Biochemist: This site asks a binder to satisfy exposed backbone groups and a mix of charges, all in competition with water, while also covering small hydrophobic patches. The target is a rhodanese-related sulfurtransferase from Halarsenatibacter silvermanii.

Target sequence: MKVMAGGTPAWEAHEMPLFGTDATEAELAEDEVDRAIDSDEFTELHEEGAVVIDVRDQDEIDDSGLIENALHMPSGELADDPEAFIDELPEDETETIIVHCAAGVRARDAADDIAELGYEDVYYLDGRIIVHEDGSFSF

The starting design, a 91-residue minibinder: QNFELIYEFRGITFVFPGFEEVFEKAKTPEEFVRGFLYKMDYMMDDAYRILKEKLPELSIEEAAEDMDEFFEFFKERERIMLEEFRKEKLQ

Modelled complex:
């Protein structure tokens, strides 16, 4: 049985990121603040009360779920206008924020966008995560 | 070379379209890797959705654990395609 993944590609709305840059993946890490955390660190920060931001598209959340009490901010909309989300973000810019998507790639860019709004303690999960309908998650 | 990403898993043939476009549009190996990973990020959730839909008897936990196989599949395909990209795009 054959199944075609992806419908009308959402990436037409987001375009391929950063075509034309001369940075390598490693050089991008060297040029930017390293906000990456692993699954153990994500779990620990979540248990400590960090604000979770899911940056997947709405249809992904509709299909799988949202971490209990998480905020939802699609990464493409964040990239287009991060200031549109200020009213949803914590008023305290020192609040710890942890960002995730499906496999960590969108979350990396989104964490930079959020930090540029003035948030001092922003991390992203550099890895795979599955969010369940009951608001729990696994790796 | 065929850049269709096709993965046989649990009796389902998963077809992940659009990675040939990443290969064709990227100008450097770094752009290829970033474009590949960006697309993979979306495809991981699609794979999970399809797995749950076509095999509803799998527990949610079992389906989530299966996602390691899809991640490894994509990482291996990235490695192979990057090697091909370097051969074709570097003189």

Structural biologist: Every structure and outcome here is a computed view of the interface, not a laboratory measurement. In the model, the binder's second strand pairs with the target's N-terminal strand, its second helix crosses the target's A102 to R106 segment, and its third helix reaches the target's R128. Each mutation is made in the parent sequence, the best design so far, and compared with it.

Biochemist: How do you rate M40->Y: helpful, harmful or neutral?

Structural biologist: Harmful, in the prediction. The methionine, in the second helix, only grazes the target's A103. Tyrosine packs against it, but the binder shifts, gaining some contacts while losing others to the target's D63, R128 and I130. The ring may need more room than the original pose allows.

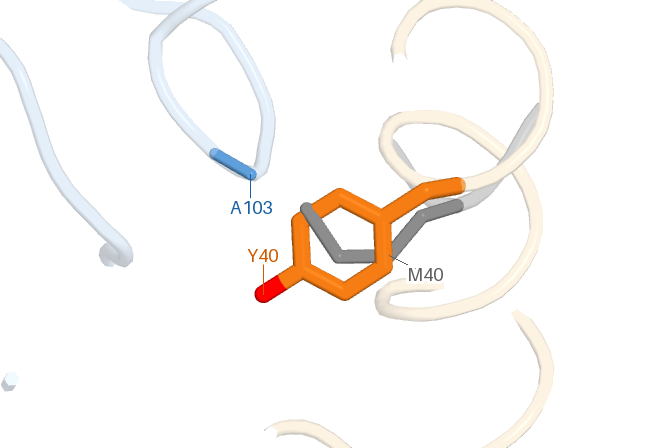
M40->Y beside the target's A103, with the old side chain gray, the new one orange and target residues blue. Here and below, any dashes link polar atoms that lie close in one sampled model; the description keeps to bonds found in a majority of the models.

Biochemist: Is Y38->R good or bad for binding?

Structural biologist: It is predicted to be bad. This second-helix tyrosine rests on the target's P17, V105 and R106. Arginine only skims the target's S75, V105 and R106, and the binder adopts a different pose. A positive charge probably suits neither the valine nor the neighboring arginine.

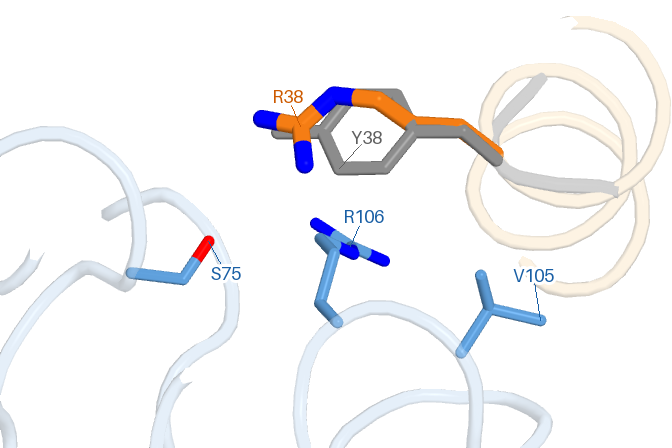
Y38->R with the target's S75, V105 and R106, the old binder overlaid on the new pose.

Biochemist: Does D68->L loosen the binder's hold?

Structural biologist: Yes, the predicted hold is far weaker. The aspartate, in the third helix, forms a salt bridge with the target's R128. Leucine cannot pair with that charge, and no reliable pose emerges, which suggests that the bridge helps locate the helix.

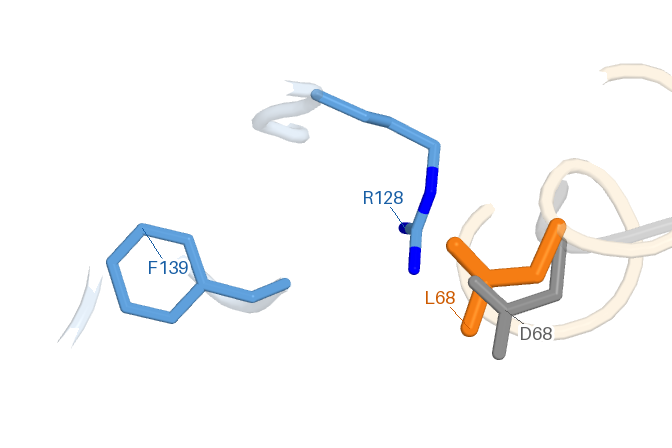
D68->L near the target's R128 and F139, the variant overlaid on the parent's pose.

Biochemist: If Y38->L were built, would it beat the parent sequence?

Structural biologist: Probably not; they are modelled as about even. Leucine keeps the packing on the target's V105 and R106 but not P17, and a shift in pose costs the binder's K52 its hydrogen bond. Taken with the arginine result, this suggests that hydrophobic packing matters more here than an aromatic ring.

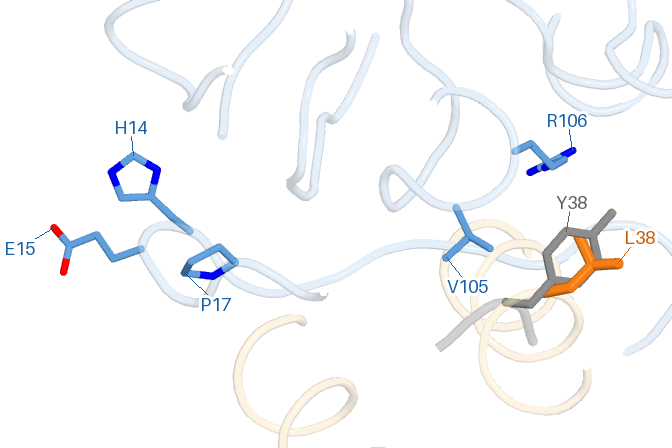
Y38->L with the target's P17, V105 and R106.

Biochemist: What consequence does E31->N have for binding?

Structural biologist: Essentially none is predicted. The glutamate, early in the second helix, brushes the target's L18 and T21. Asparagine packs on the target's F19, and the backbone of the binder's A64 gains a hydrogen bond to the target's R128, with no net benefit. The charge seems dispensable.

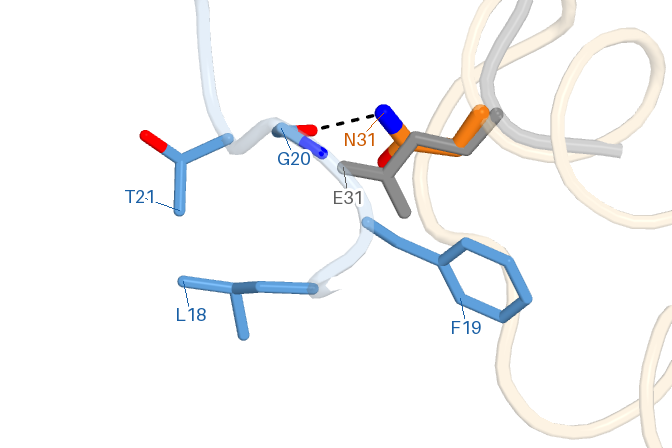
E31->N beside the target's L18, F19, G20 and T21.

Biochemist: Is E31->D likely to make the binder stickier?

Structural biologist: No, its predicted grip stays about the same. Aspartate trades the glutamate's glancing contacts for packing on the target's F19 and a hydrogen bond to the backbone of its G20. At the rim of an interface, such a bond may do little more than replace one to water.

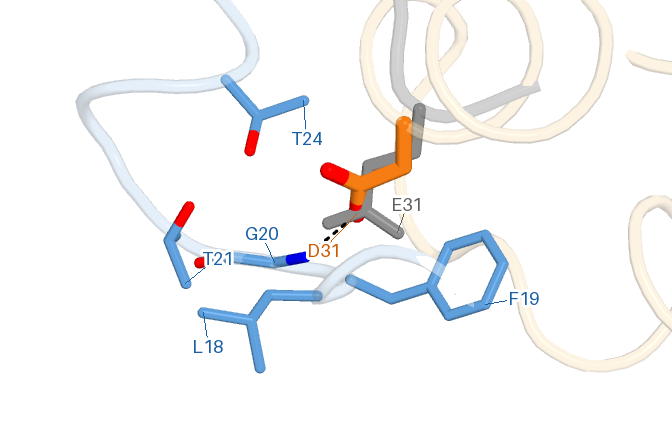
E31->D beside the target's L18, F19, G20 and T21.

Biochemist: Where would you put I6->T: helps, hurts or neutral?

Structural biologist: It helps predicted binding, and this design becomes the parent sequence. Position 6 lies in the first strand, and neither residue makes a lasting contact with the target. Elsewhere, the binder's Y42 gains packing on the target's W11. Threonine is more polar yet still suits a strand, so the effect may act through the binder's fold, but the contacts do not establish a cause.

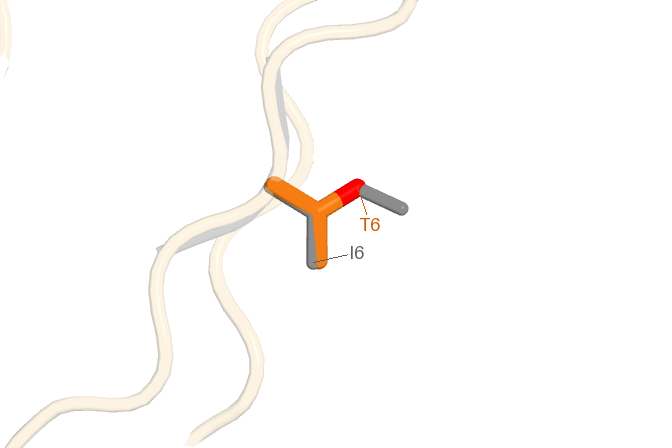
I6->T, with no target residue close enough to be drawn.

Biochemist: Good or bad for binding: A26->L?

Structural biologist: Very bad, according to the model. This loop alanine just reaches the target's F19, and leucine makes only faint contact with its L18 and F19. That does not explain so large a drop; the binder's loop may simply lack room for a bigger side chain.

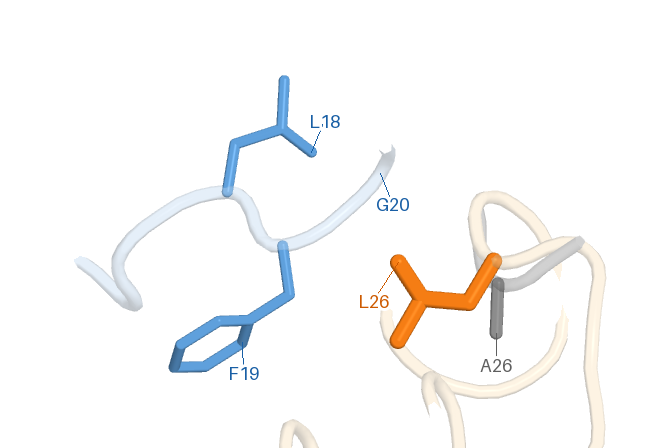
A26->L near the target's L18, F19 and G20, the old binder overlaid on the new pose.

Biochemist: Does F16->D reduce how well the binder holds on?

Structural biologist: Yes, the computed hold falls sharply. Phenylalanine, in the second strand, packs on the target's A5, whereas aspartate finds no stable partner. The binder's T13 also loses its backbone hydrogen bonds to the target's M1 and V3, and the binder's I12 leaves that valine. A charge in this hydrophobic spot appears to loosen the strand pairing.

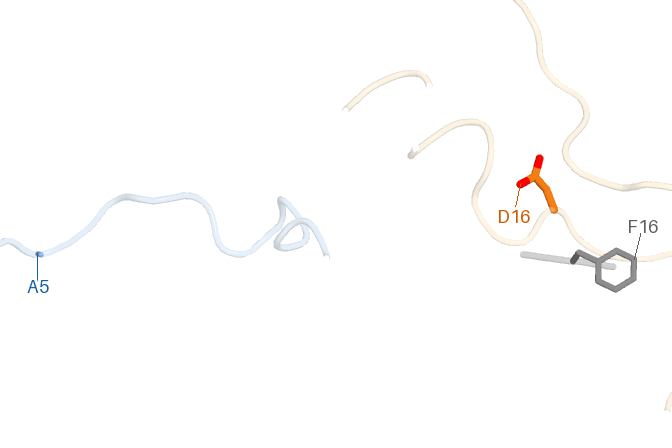
F16->D next to the target's A5.

Biochemist: Would a V22->T design outdo the parent sequence?

Structural biologist: Probably not; the prediction puts them level. Valine, in the first helix, only brushes the target's M16, and the similarly shaped threonine makes no persistent contact. There seems to be little to lose here.

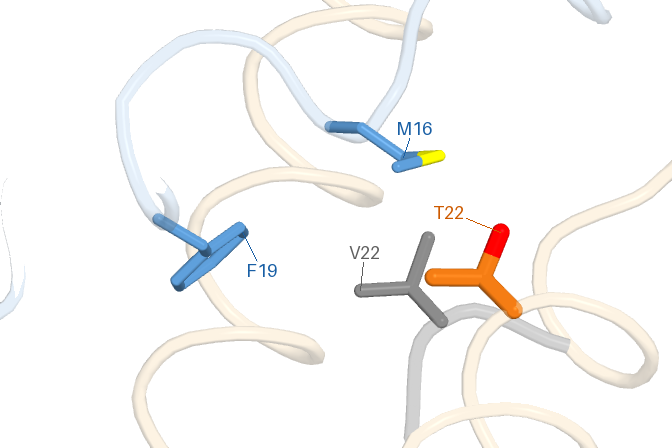
V22->T near the target's M16 and F19.

Biochemist: What does K52->R do to binding?

Structural biologist: Predicted binding is about unchanged. The second-helix lysine hydrogen-bonds to the backbone of the target's D63. Arginine gives that up and only grazes the target's E133, while the binder's Y42 and M43 gain packing on the target's H14 and W11, respectively. That particular bond looks replaceable.

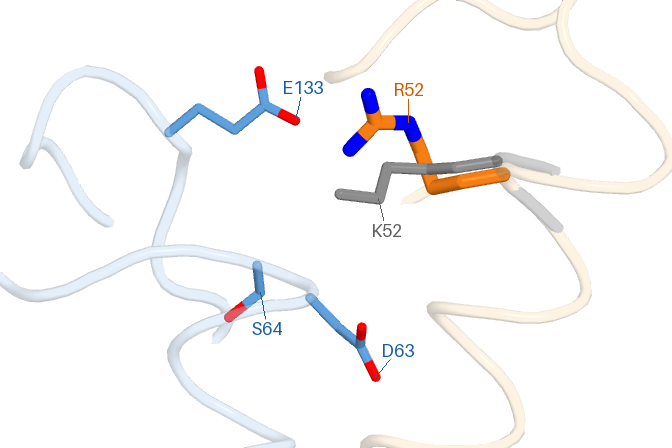
K52->R with the target's D63, S64 and E133.

Biochemist: Should K52->F make the binder stickier?

Structural biologist: No, it is expected to be much less sticky. Phenylalanine loses the bond to the target's D63 and finds no lasting contact. Arginine loses that bond without penalty, so a likelier explanation is that this acidic neighborhood favors a flexible, positive side chain over a hydrophobic ring.

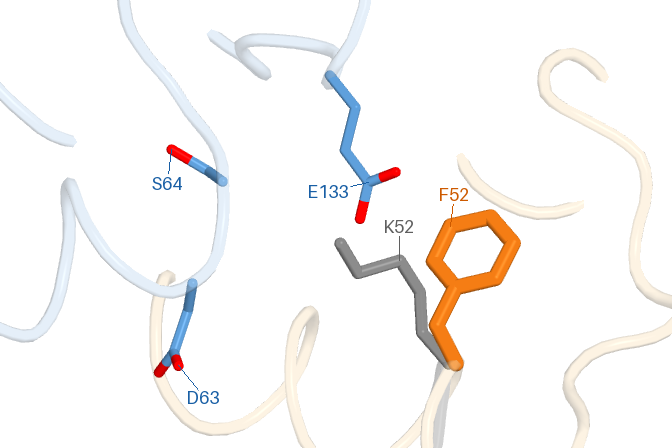
K52->F with the target's D63, S64 and E133.

Biochemist: Rate D41->W: does it help, hurt or do neither?

Structural biologist: It hurts predicted binding badly. This second-helix aspartate nestles into a target loop, hydrogen-bonding to the backbone of A102, A103, V105 and R106 and forming a salt bridge with that arginine. Backbone NH groups gathered like this make a natural anion pocket. Tryptophan is bulky and uncharged, and the model finds no dependable pose for the variant.

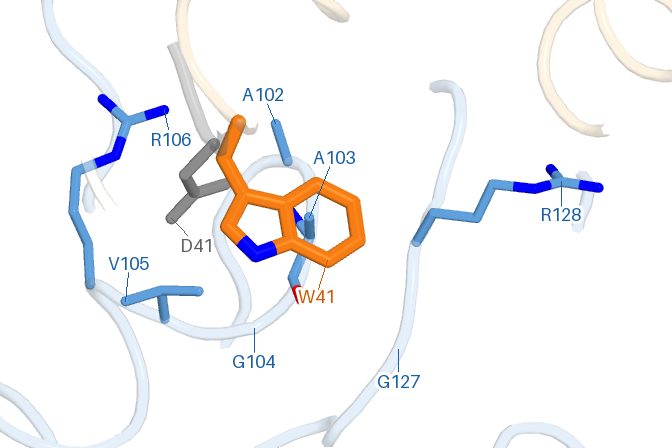
D41->W at the target's A102 to R106, the variant overlaid on the parent's pose.

Biochemist: Is L37->S good for binding, or bad?

Structural biologist: Neither, by the prediction. Leucine, in the second helix, packs on the target's V105, and serine still does, while the binder's E31 picks up the target's A23. A large hydrophobic side chain appears unnecessary here.

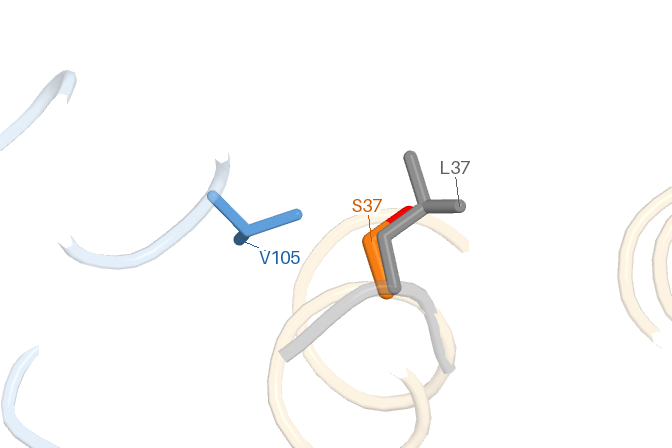
L37->S against the target's V105.

Biochemist: Does D41->L weaken the hold on the target?

Structural biologist: Yes, the modelled hold is greatly reduced, and again no pose is trustworthy. Leucine is much closer to aspartate in size, but it can make neither the hydrogen bonds to the target's loop nor the salt bridge to its R106. That points to the missing carboxylate, rather than bulk alone, as the problem in both designs.

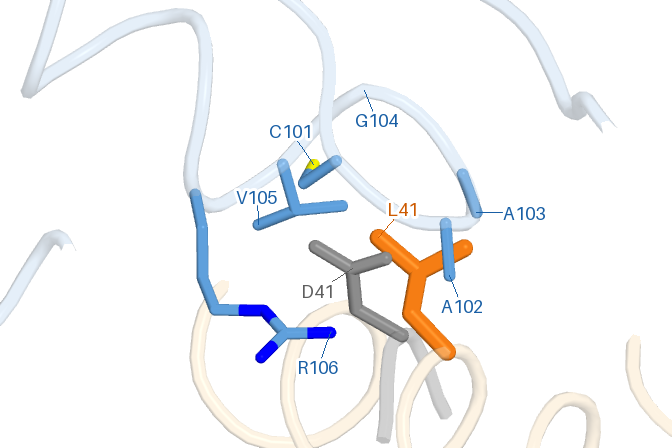
D41->L at the target's C101 to R106, the variant overlaid on the parent's pose.

Biochemist: Suppose D45->P were made. Would it bind better than the parent sequence?

Structural biologist: Probably not; it is predicted to fall far short. The aspartate forms a salt bridge with the target's R56 and packs on its A102 and E60, despite the latter's like charge. With proline, no pose can be assigned with confidence. Proline both removes the charge and tends to break helices, here the binder's second, and this design cannot separate those effects.

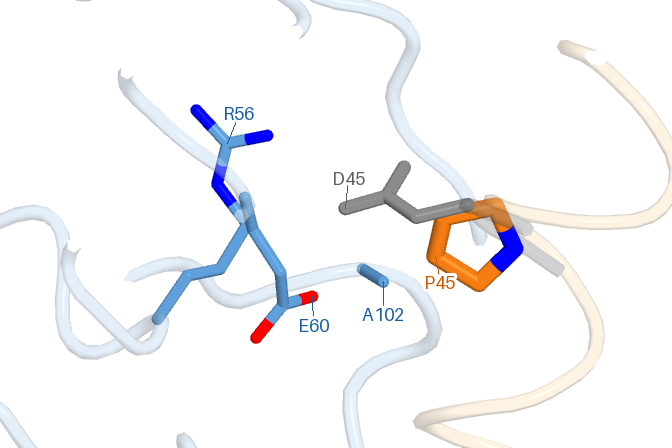
D45->P with the target's R56, E60 and A102.

Biochemist: How does R34->F affect binding?

Structural biologist: Predicted binding becomes much weaker. This second-helix arginine packs on the target's L18 and forms a salt bridge with its D109, though the target's R108 is close by. Phenylalanine hardly reaches either charged residue, and the binder's K39 and Y42 come off the target's W11. The bridge apparently outweighs the nearby repulsion.

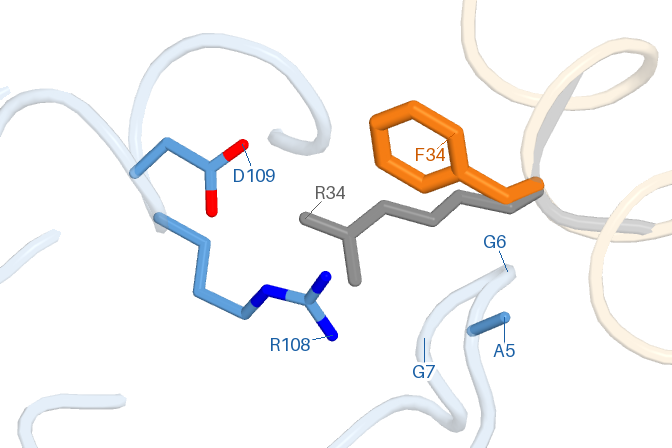
R34->F with the target's R108 and D109, the old binder overlaid on the new pose.

Biochemist: Is the binder likely to be stickier with A64->S?

Structural biologist: Yes, it is predicted to be stickier, and this design becomes the parent sequence. Alanine, in the third helix, only skims the target's R128, I130 and S138. Serine hydrogen-bonds to the target's R128 through both backbone and side chain, and also to the backbone of its F139, although the binder's K54 comes off the target's V3. The backbone bond also appears with E31->N, without benefit, so the small hydroxyl is the likelier source of the gain.

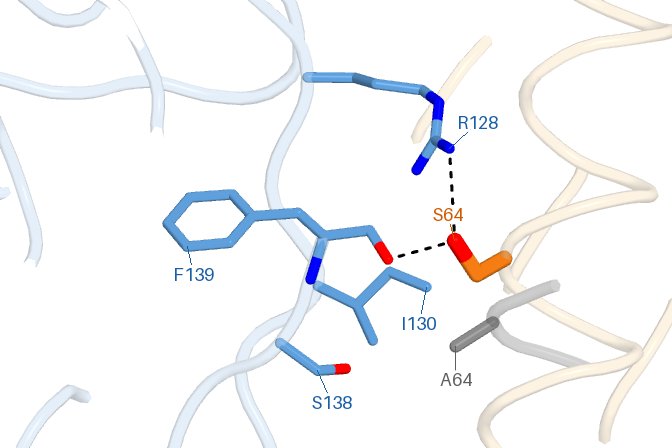
A64->S with the target's R128, I130, S138 and F139.

Biochemist: Helpful, harmful or neutral: V15->I?

Structural biologist: Neutral, in the model. Both residues, in the second strand, pack on the target's K2 and M4 and make backbone hydrogen bonds with its V3 and A5. The binder's K39 loses contact with the target's W11, at no evident cost. Either beta-branched residue seems to support the pairing.

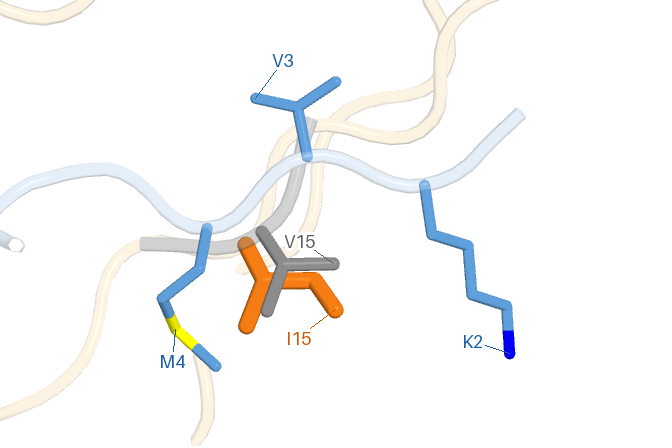
V15->I alongside the target's K2, V3 and M4.

Biochemist: Which design comes out best overall?

Structural biologist: The one carrying I6->T + A64->S. It is predicted to bind better than the starting design, and its interface is modelled with confidence.

Its sequence: QNFELTYEFRGITFVFPGFEEVFEKAKTPEEFVRGFLYKMDYMMDDAYRILKEKLPELSIEEASEDMDEFFEFFKERERIMLEEFRKEKLQ

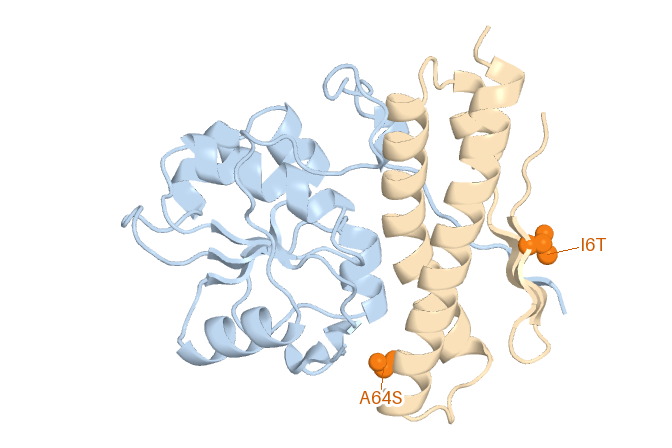
The whole final complex, with the target pale blue, the binder pale orange and the side chains changed by I6->T + A64->S as orange spheres.

Biochemist: So what does this target want from a binder?

Structural biologist: The predictions favor precisely placed polar anchors. The binder's D41 puts a carboxylate into the target's A102 to R106 backbone pocket. The binder's R34, D45 and D68 pair with the target's D109, R56 and R128, respectively, though the evidence for the aspartate at 45 is clouded by proline's effect on helices. A small hydroxyl at binder position 64 adds bonds to the target's R128 and F139.

They also favor an intact strand pairing through binder positions 13 and 15, with valine or isoleucine at 15 and a hydrophobic residue such as phenylalanine at 16. On the binder's second helix, tyrosine or leucine suits 38, and lysine or arginine suits 52. Threonine is preferred to isoleucine at 6, for unclear reasons, while 22, 31 and 37 tolerate the polar replacements tried.

The predictions argue against hydrophobic replacements for the binder's charged residues at 34, 41, 52 and 68, proline at 45, aspartate at 16, arginine at 38, and added bulk at 26 or 40. A new contact is not enough by itself: it has to fit without disturbing the anchors already in place.